# Shaping a nanobody against a DUF3828 protein

A lone tryptophan, set in a helix, stands out among the strands and aspartate-rich loops of this site on a DUF3828 domain-containing protein from Prevotellaceae. All structures and outcomes here are computed predictions, with no experiment to confirm them.

Target sequence: MNKMKIYLIVCFFYVSLLPIQAQDSNAEFFFKKVLTCNTRIWESKTSPDSINKQLIDLYQKTCTKRLFGKLVNELKQNGLDHDLITSDYGFDKHSLKTINVSKYSFNIYRVSYQVFMPDINGKQKKYDVVLYYEIKMVNKNFKINGISVLLENGTICRIV

Starting nanobody (VHH): QVQLVESGGGLVQPRGSLRLSCAASGFTRRIFLVSWYRQAPGKEREMVSTIDISDGATNYSDSVKGRFTISRDNAKNTVYLHMNSLKPEDTAVYYCNAALLRGDPWGQGTQVTVSS

Computed backbone of the complex, before any changes:
Amino acid sequence: MNKMKIYLIVCFFYVSLLPIQAQDSNAEFFFKKVLTCNTRIWESKTSPDSINKQLIDLYQKTCTKRLFGKLVNELKQNGLDHDLITSDYGFDKHSLKTINVSKYSFNIYRVSYQVFMPDINGKQKKYDVVLYYEIKMVNKNFKINGISVLLENGTICRIV
Amino acid sequence: QVQLVESGGGLVQPRGSLRLSCAASGFTRRIFLVSWYRQAPGKEREMVSTIDISDGATNYSDSVKGRFTISRDNAKNTVYLHMNSLKPEDTAVYYCNAALLRGDPWGQGTQVTVSS
């Protein structure tokens, strides 16, 4: 038996599959980090000015220059009214356990997760959230360039 | 921001019917509960009915149970209050309210007057 033939066949098979898995894993890590950090800032019990500063710092690190400018302008005009990163759905510790990140198209990622919200009786109920993030690579870093939400009628609506 | 606009109020005779509408715009995906409240002259605002946007579950105050029906139209981002067997004591300004993660926006209200 020629061990070199078997090794080359197995190696070639693994190499052709790895790029797809690695790319999805890097996107998953990015979104888990961004959504967790964003939620921690929004839920902090510090001053509104401190929350603003931390959000601006997060947007600068994780968004394209174009989207950063839009988000900062929204903060100036509307204050801490709503969370554009999650389209105000939020992201809790259950969301982190249930997150699914998949590539929807060349530069768009589909991110789904569950959140807990009060139901009609005041009990915590699981709600499904589906968001689409347009990503641009800047100096080999993921940057969010746009955020869209899946509406109930099946259309994808650009929020920013 | 979520914005709510009520419509469909008016003057109606006792035992009549009316349909109120609550149209939502903006980041409407954030809404998970929509409620109707009412405020009669000289009284506190009270809950009338609530609907869960995701599953259609409903709740009613005892004073309207069996006479009012809350419903939704997902395609129009609109919640309705179907009011039947109206009584003079149903006279009030009716307000729509949405439950969000942050904030509880209200509509401007629509007047319902039930007179003889």

Each round makes one mutation in the running best, initially the starting nanobody. Numbering is sequential along each chain, with no antibody scheme applied.

## 1. What does D52L do in CDR2?

D52L underperforms the starting design in silico. The binder's D52 forms a salt bridge with target K125 and a hydrogen bond with target Y127. Leucine can make neither, a likely cause, although the variant cannot be placed reliably on the target.

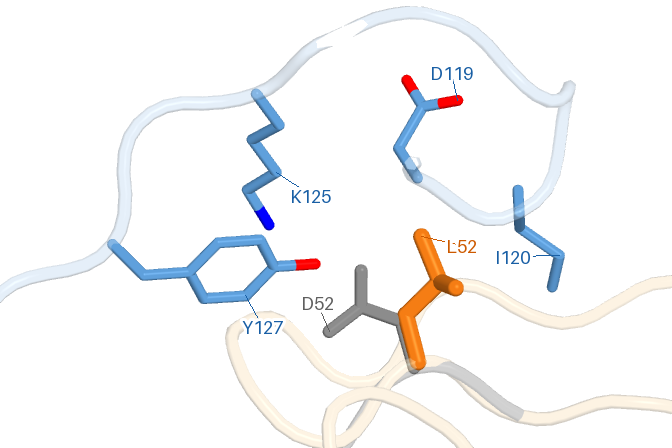
D52L is laid onto the earlier pose, with the old side chain gray, the new one orange and target D119, I120, K125 and Y127 blue. The close-ups each come from a single predicted structure, whose polar contacts are dashed; the text goes by what most predictions agree on, which may be fewer bonds.

## 2. How does D52V fare at the same position?

This mutation also underperforms the starting design. Valine is smaller than leucine but equally unable to pair with target K125 or hydrogen-bond to Y127. The pose is again uncertain, so that explanation is tentative.

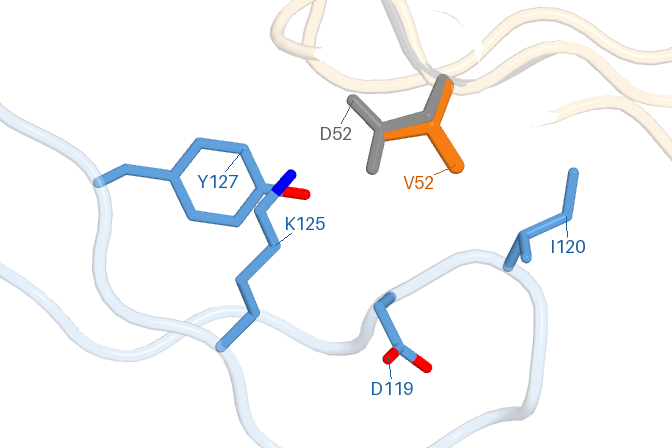
D52V is overlaid on the earlier pose beside target D119, I120, K125 and Y127.

## 3. What follows from I53L in CDR2?

I53L outperforms the starting design in silico and becomes the running best. Either side chain only grazes target E152, but the pose shifts. Binder R29 gains a salt bridge to target D88, binder R30 trades contact with D88 for a salt bridge to E152, and binder F32 reaches target V129. Binder L101 leaves target M117. The benefit is probably indirect, perhaps arising from the new charge pairs.

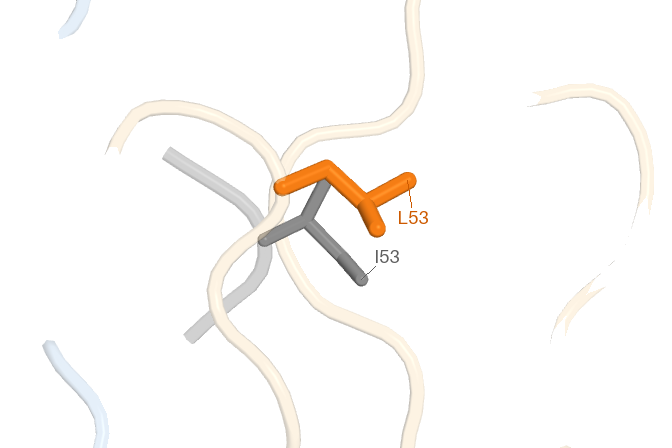
I53L is shown with no target residue near enough to draw.

## 4. How does F32L in CDR1 compare?

The running best outperforms F32L. Leucine keeps the phenylalanine's contacts with target M117 and Y127 but misses V129. Elsewhere, binder L100 leaves target Y89 and binder L101 meets target D88. A broad ring seems to cover these strand residues better than a smaller, branched side chain.

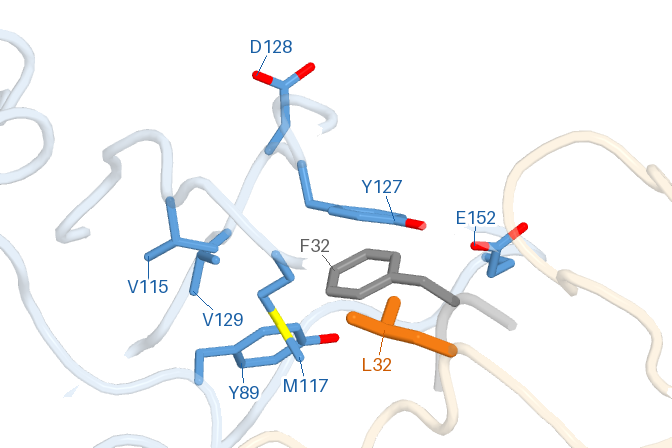
F32L appears among target residues including M117, Y127 and V129.

## 5. What happens with R29S in CDR1?

In silico, R29S underperforms. The arginine lies against target H82, D88 and Y89 and forms a salt bridge with D88, whereas serine touches only target S87. Binder F32 and L100 also lose contacts. This acidic loop appears to suit a long, positive side chain.

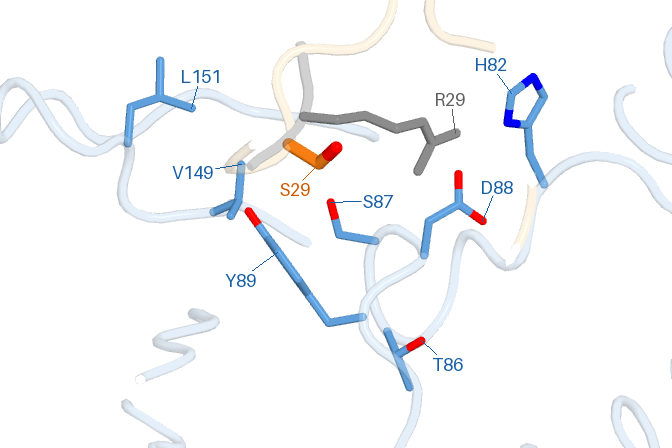
R29S is shown with nearby target residues including H82, S87, D88 and Y89.

## 6. What does D104N bring to CDR3?

D104N outperforms the running best by a wide margin and is carried forward with I53L. Neither residue holds a steady contact with the target, so direct interactions do not explain the result.

Elsewhere, binder T28 gains a backbone hydrogen bond to target S87, binder R29 a salt bridge to target D81, and binder L33 contact with target I120. Binder F32 leaves target V129, and binder L100 and L101 leave target Y89. Removing a negative charge may ease the approach to an acidic surface.

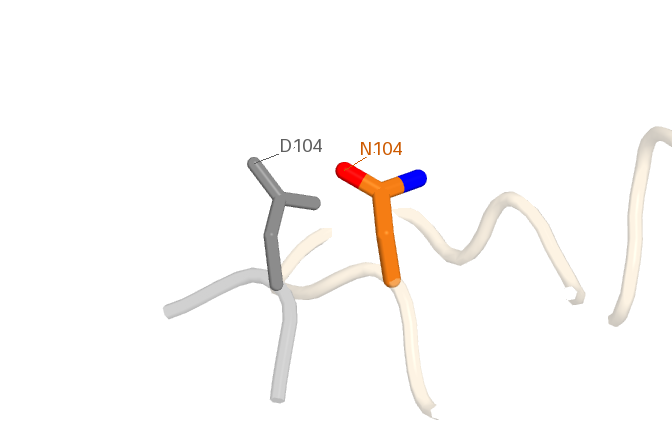
D104N is pictured without target residues, as none lies close enough.

## 7. Where does L101F in CDR3 lead?

L101F outperforms in silico and joins I53L and D104N in the running best. Both side chains touch target G90 and M117, but the ring exchanges target D88 for V115. That more hydrophobic setting plausibly suits phenylalanine, even though binder R102 loses a salt bridge to D88.

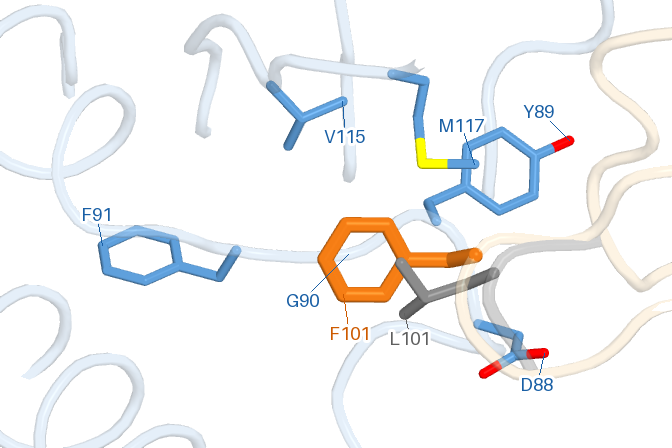
L101F is drawn with target residues including D88, G90, V115 and M117.

## 8. How does R102W in CDR3 fare?

R102W underperforms the running best. Arginine rests against the target's tryptophan, W42. Its replacement keeps that contact, adds target T39, E43 and D83, and hydrogen-bonds to D83, while binder R30 loses its hydrogen bond to the backbone of target D128. Wider contact may not make up for losing a positive charge among acidic residues.

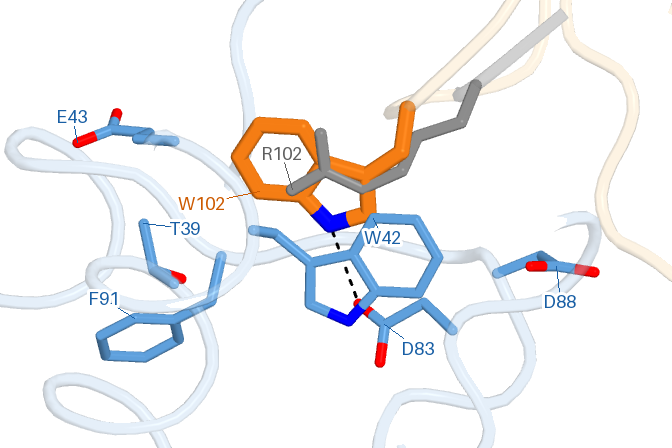
R102W is seen with target residues including T39, W42, E43 and D83.

## 9. What is the effect of D55N in CDR2?

With D55N, the design underperforms in silico. The aspartate forms a salt bridge with target K125, which asparagine hardly reaches. Because the two side chains are similar in size, charge is the likely difference.

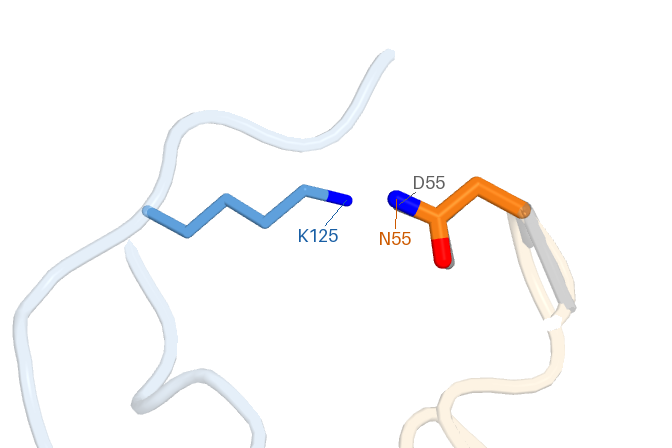
D55N is shown beside target K125.

## 10. What does D52N do in CDR2?

D52N underperforms by a large margin. In the running best, the aspartate pairs with target K125 and both touches and hydrogen-bonds to target Y127. No dependable pose emerges for the variant, so its contacts are unknown. Still, asparagine, leucine and valine all remove the charge, suggesting that it matters more here than shape or polarity alone.

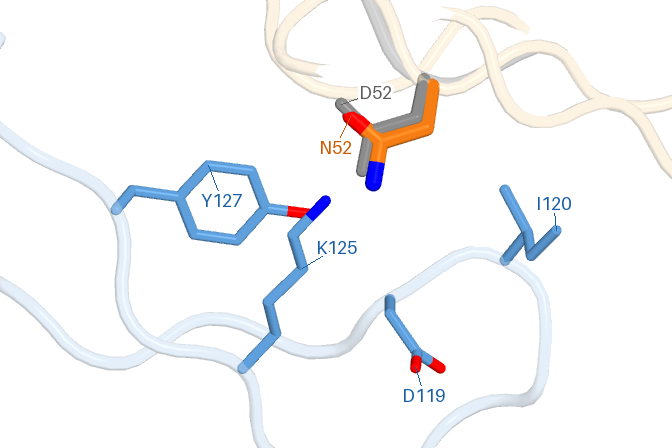
D52N is superimposed on the earlier pose near target D119, I120, K125 and Y127.

## 11. How does F101P in CDR3 compare?

The running best far outperforms F101P. Proline touches target Y89 and M117, giving up G90 and V115. Binder R29 loses target D81 and H82, binder Q1 picks up H82, and binder R30 rearranges its contacts. Losing the aromatic ring and constraining the backbone may both contribute.

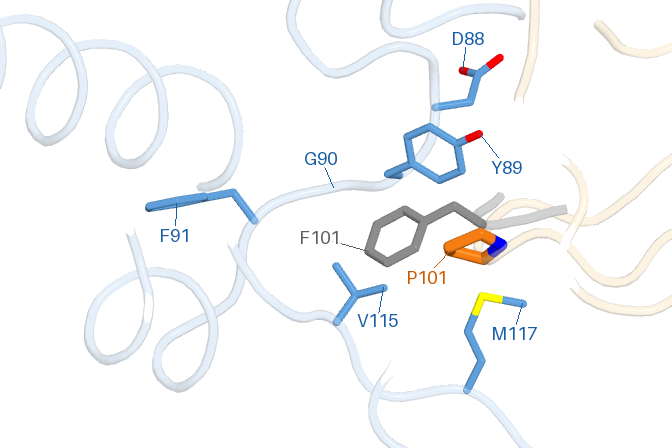
F101P appears with target residues including Y89, G90, V115 and M117.

## 12. What comes of L33Y in CDR1?

L33Y underperforms in silico. Leucine touches target D119, and tyrosine keeps that contact while adding target I120. The contacts do not account for the decline.

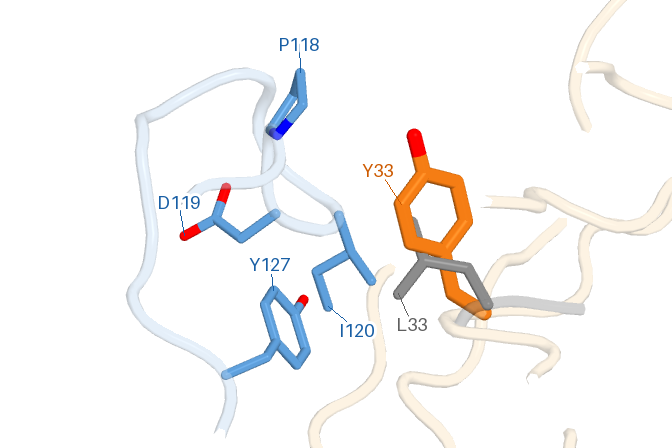
L33Y is drawn beside target P118, D119, I120 and Y127.

## 13. What happens with R102L in CDR3?

This mutation underperforms heavily. The side chain loses target W42 and meets D83 instead, putting a nonpolar group against an acid. Despite some new contacts around target D88 and Y89, binder R29 loses target D81 and H82, and binder F32 loses target V115. Together with R102W, this suggests a preference for positive charge, with W42 contact perhaps softening its loss.

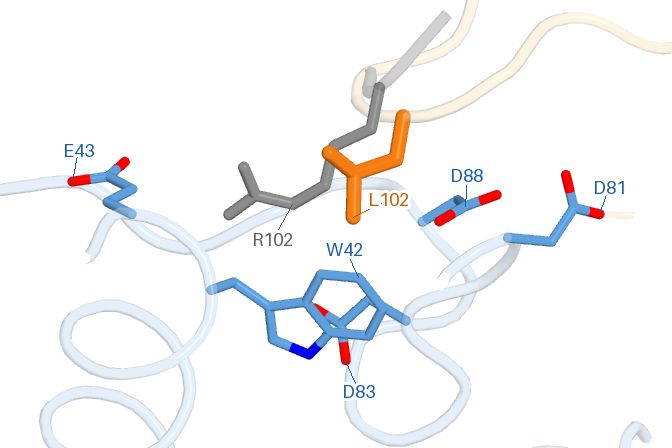
R102L is shown with target W42, E43, D81, D83 and D88.

## 14. How does L100W in CDR3 turn out?

In silico, L100W greatly underperforms the running best. Both side chains merely brush target D88 and M117. Binder R30 and F32 gain contacts with target Y89, but binder R29 again loses target D81 and H82, and F32 loses target V115. The added bulk may disturb how CDR1 sits.

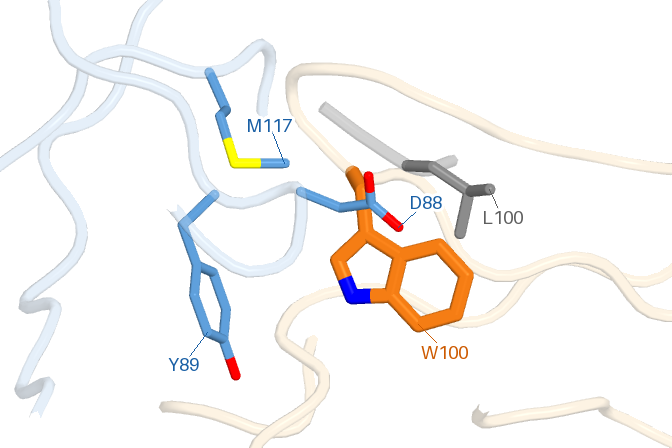
L100W is pictured near target D88, Y89 and M117.

## 15. What does F32Y do in CDR1?

F32Y performs about level with the running best and is not kept. Tyrosine preserves the ring's contacts with target V115, M117 and Y127 and adds a hydrogen bond to the backbone of target Y89. Binder S54 loses its hydrogen bond to target K125, so gains and losses may cancel.

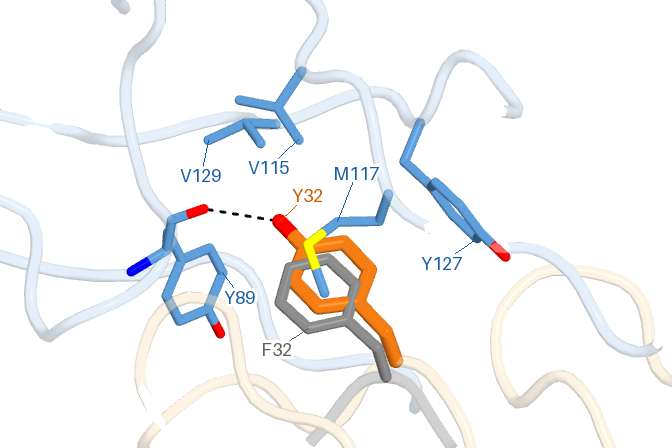
F32Y appears among target Y89, V115, M117, Y127 and V129.

## The resulting design

The overall best combines I53L, L101F and D104N. It far outperforms the starting nanobody in silico, and its interface is predicted with confidence.

Final sequence: QVQLVESGGGLVQPRGSLRLSCAASGFTRRIFLVSWYRQAPGKEREMVSTIDLSDGATNYSDSVKGRFTISRDNAKNTVYLHMNSLKPEDTAVYYCNAALFRGNPWGQGTQVTVSS

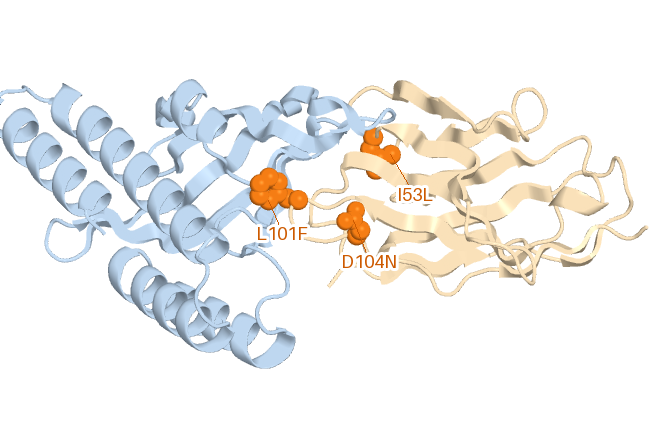
The whole final complex shows the target in pale blue and the binder in pale orange, with I53L, L101F and D104N as orange spheres.

## What this target wants from a binder

The predictions favor charges matched to each part of the site. Aspartates at binder positions 52 and 55 pair with target K125. Binder R29 meets target D81 and D88, binder R30 meets target E152, and binder R102 lies against target W42.

They also favor aromatic rings over target V115 and M117: phenylalanine at binder position 101, and phenylalanine or tyrosine at 32. Leucine at binder position 53 and neutral asparagine at 104 appear to help indirectly.

The modelled results argue against neutralizing binder positions 29, 52, 55 or 102, replacing the aromatic rings with leucine or, at 101, proline, and enlarging binder L33 to tyrosine or L100 to tryptophan.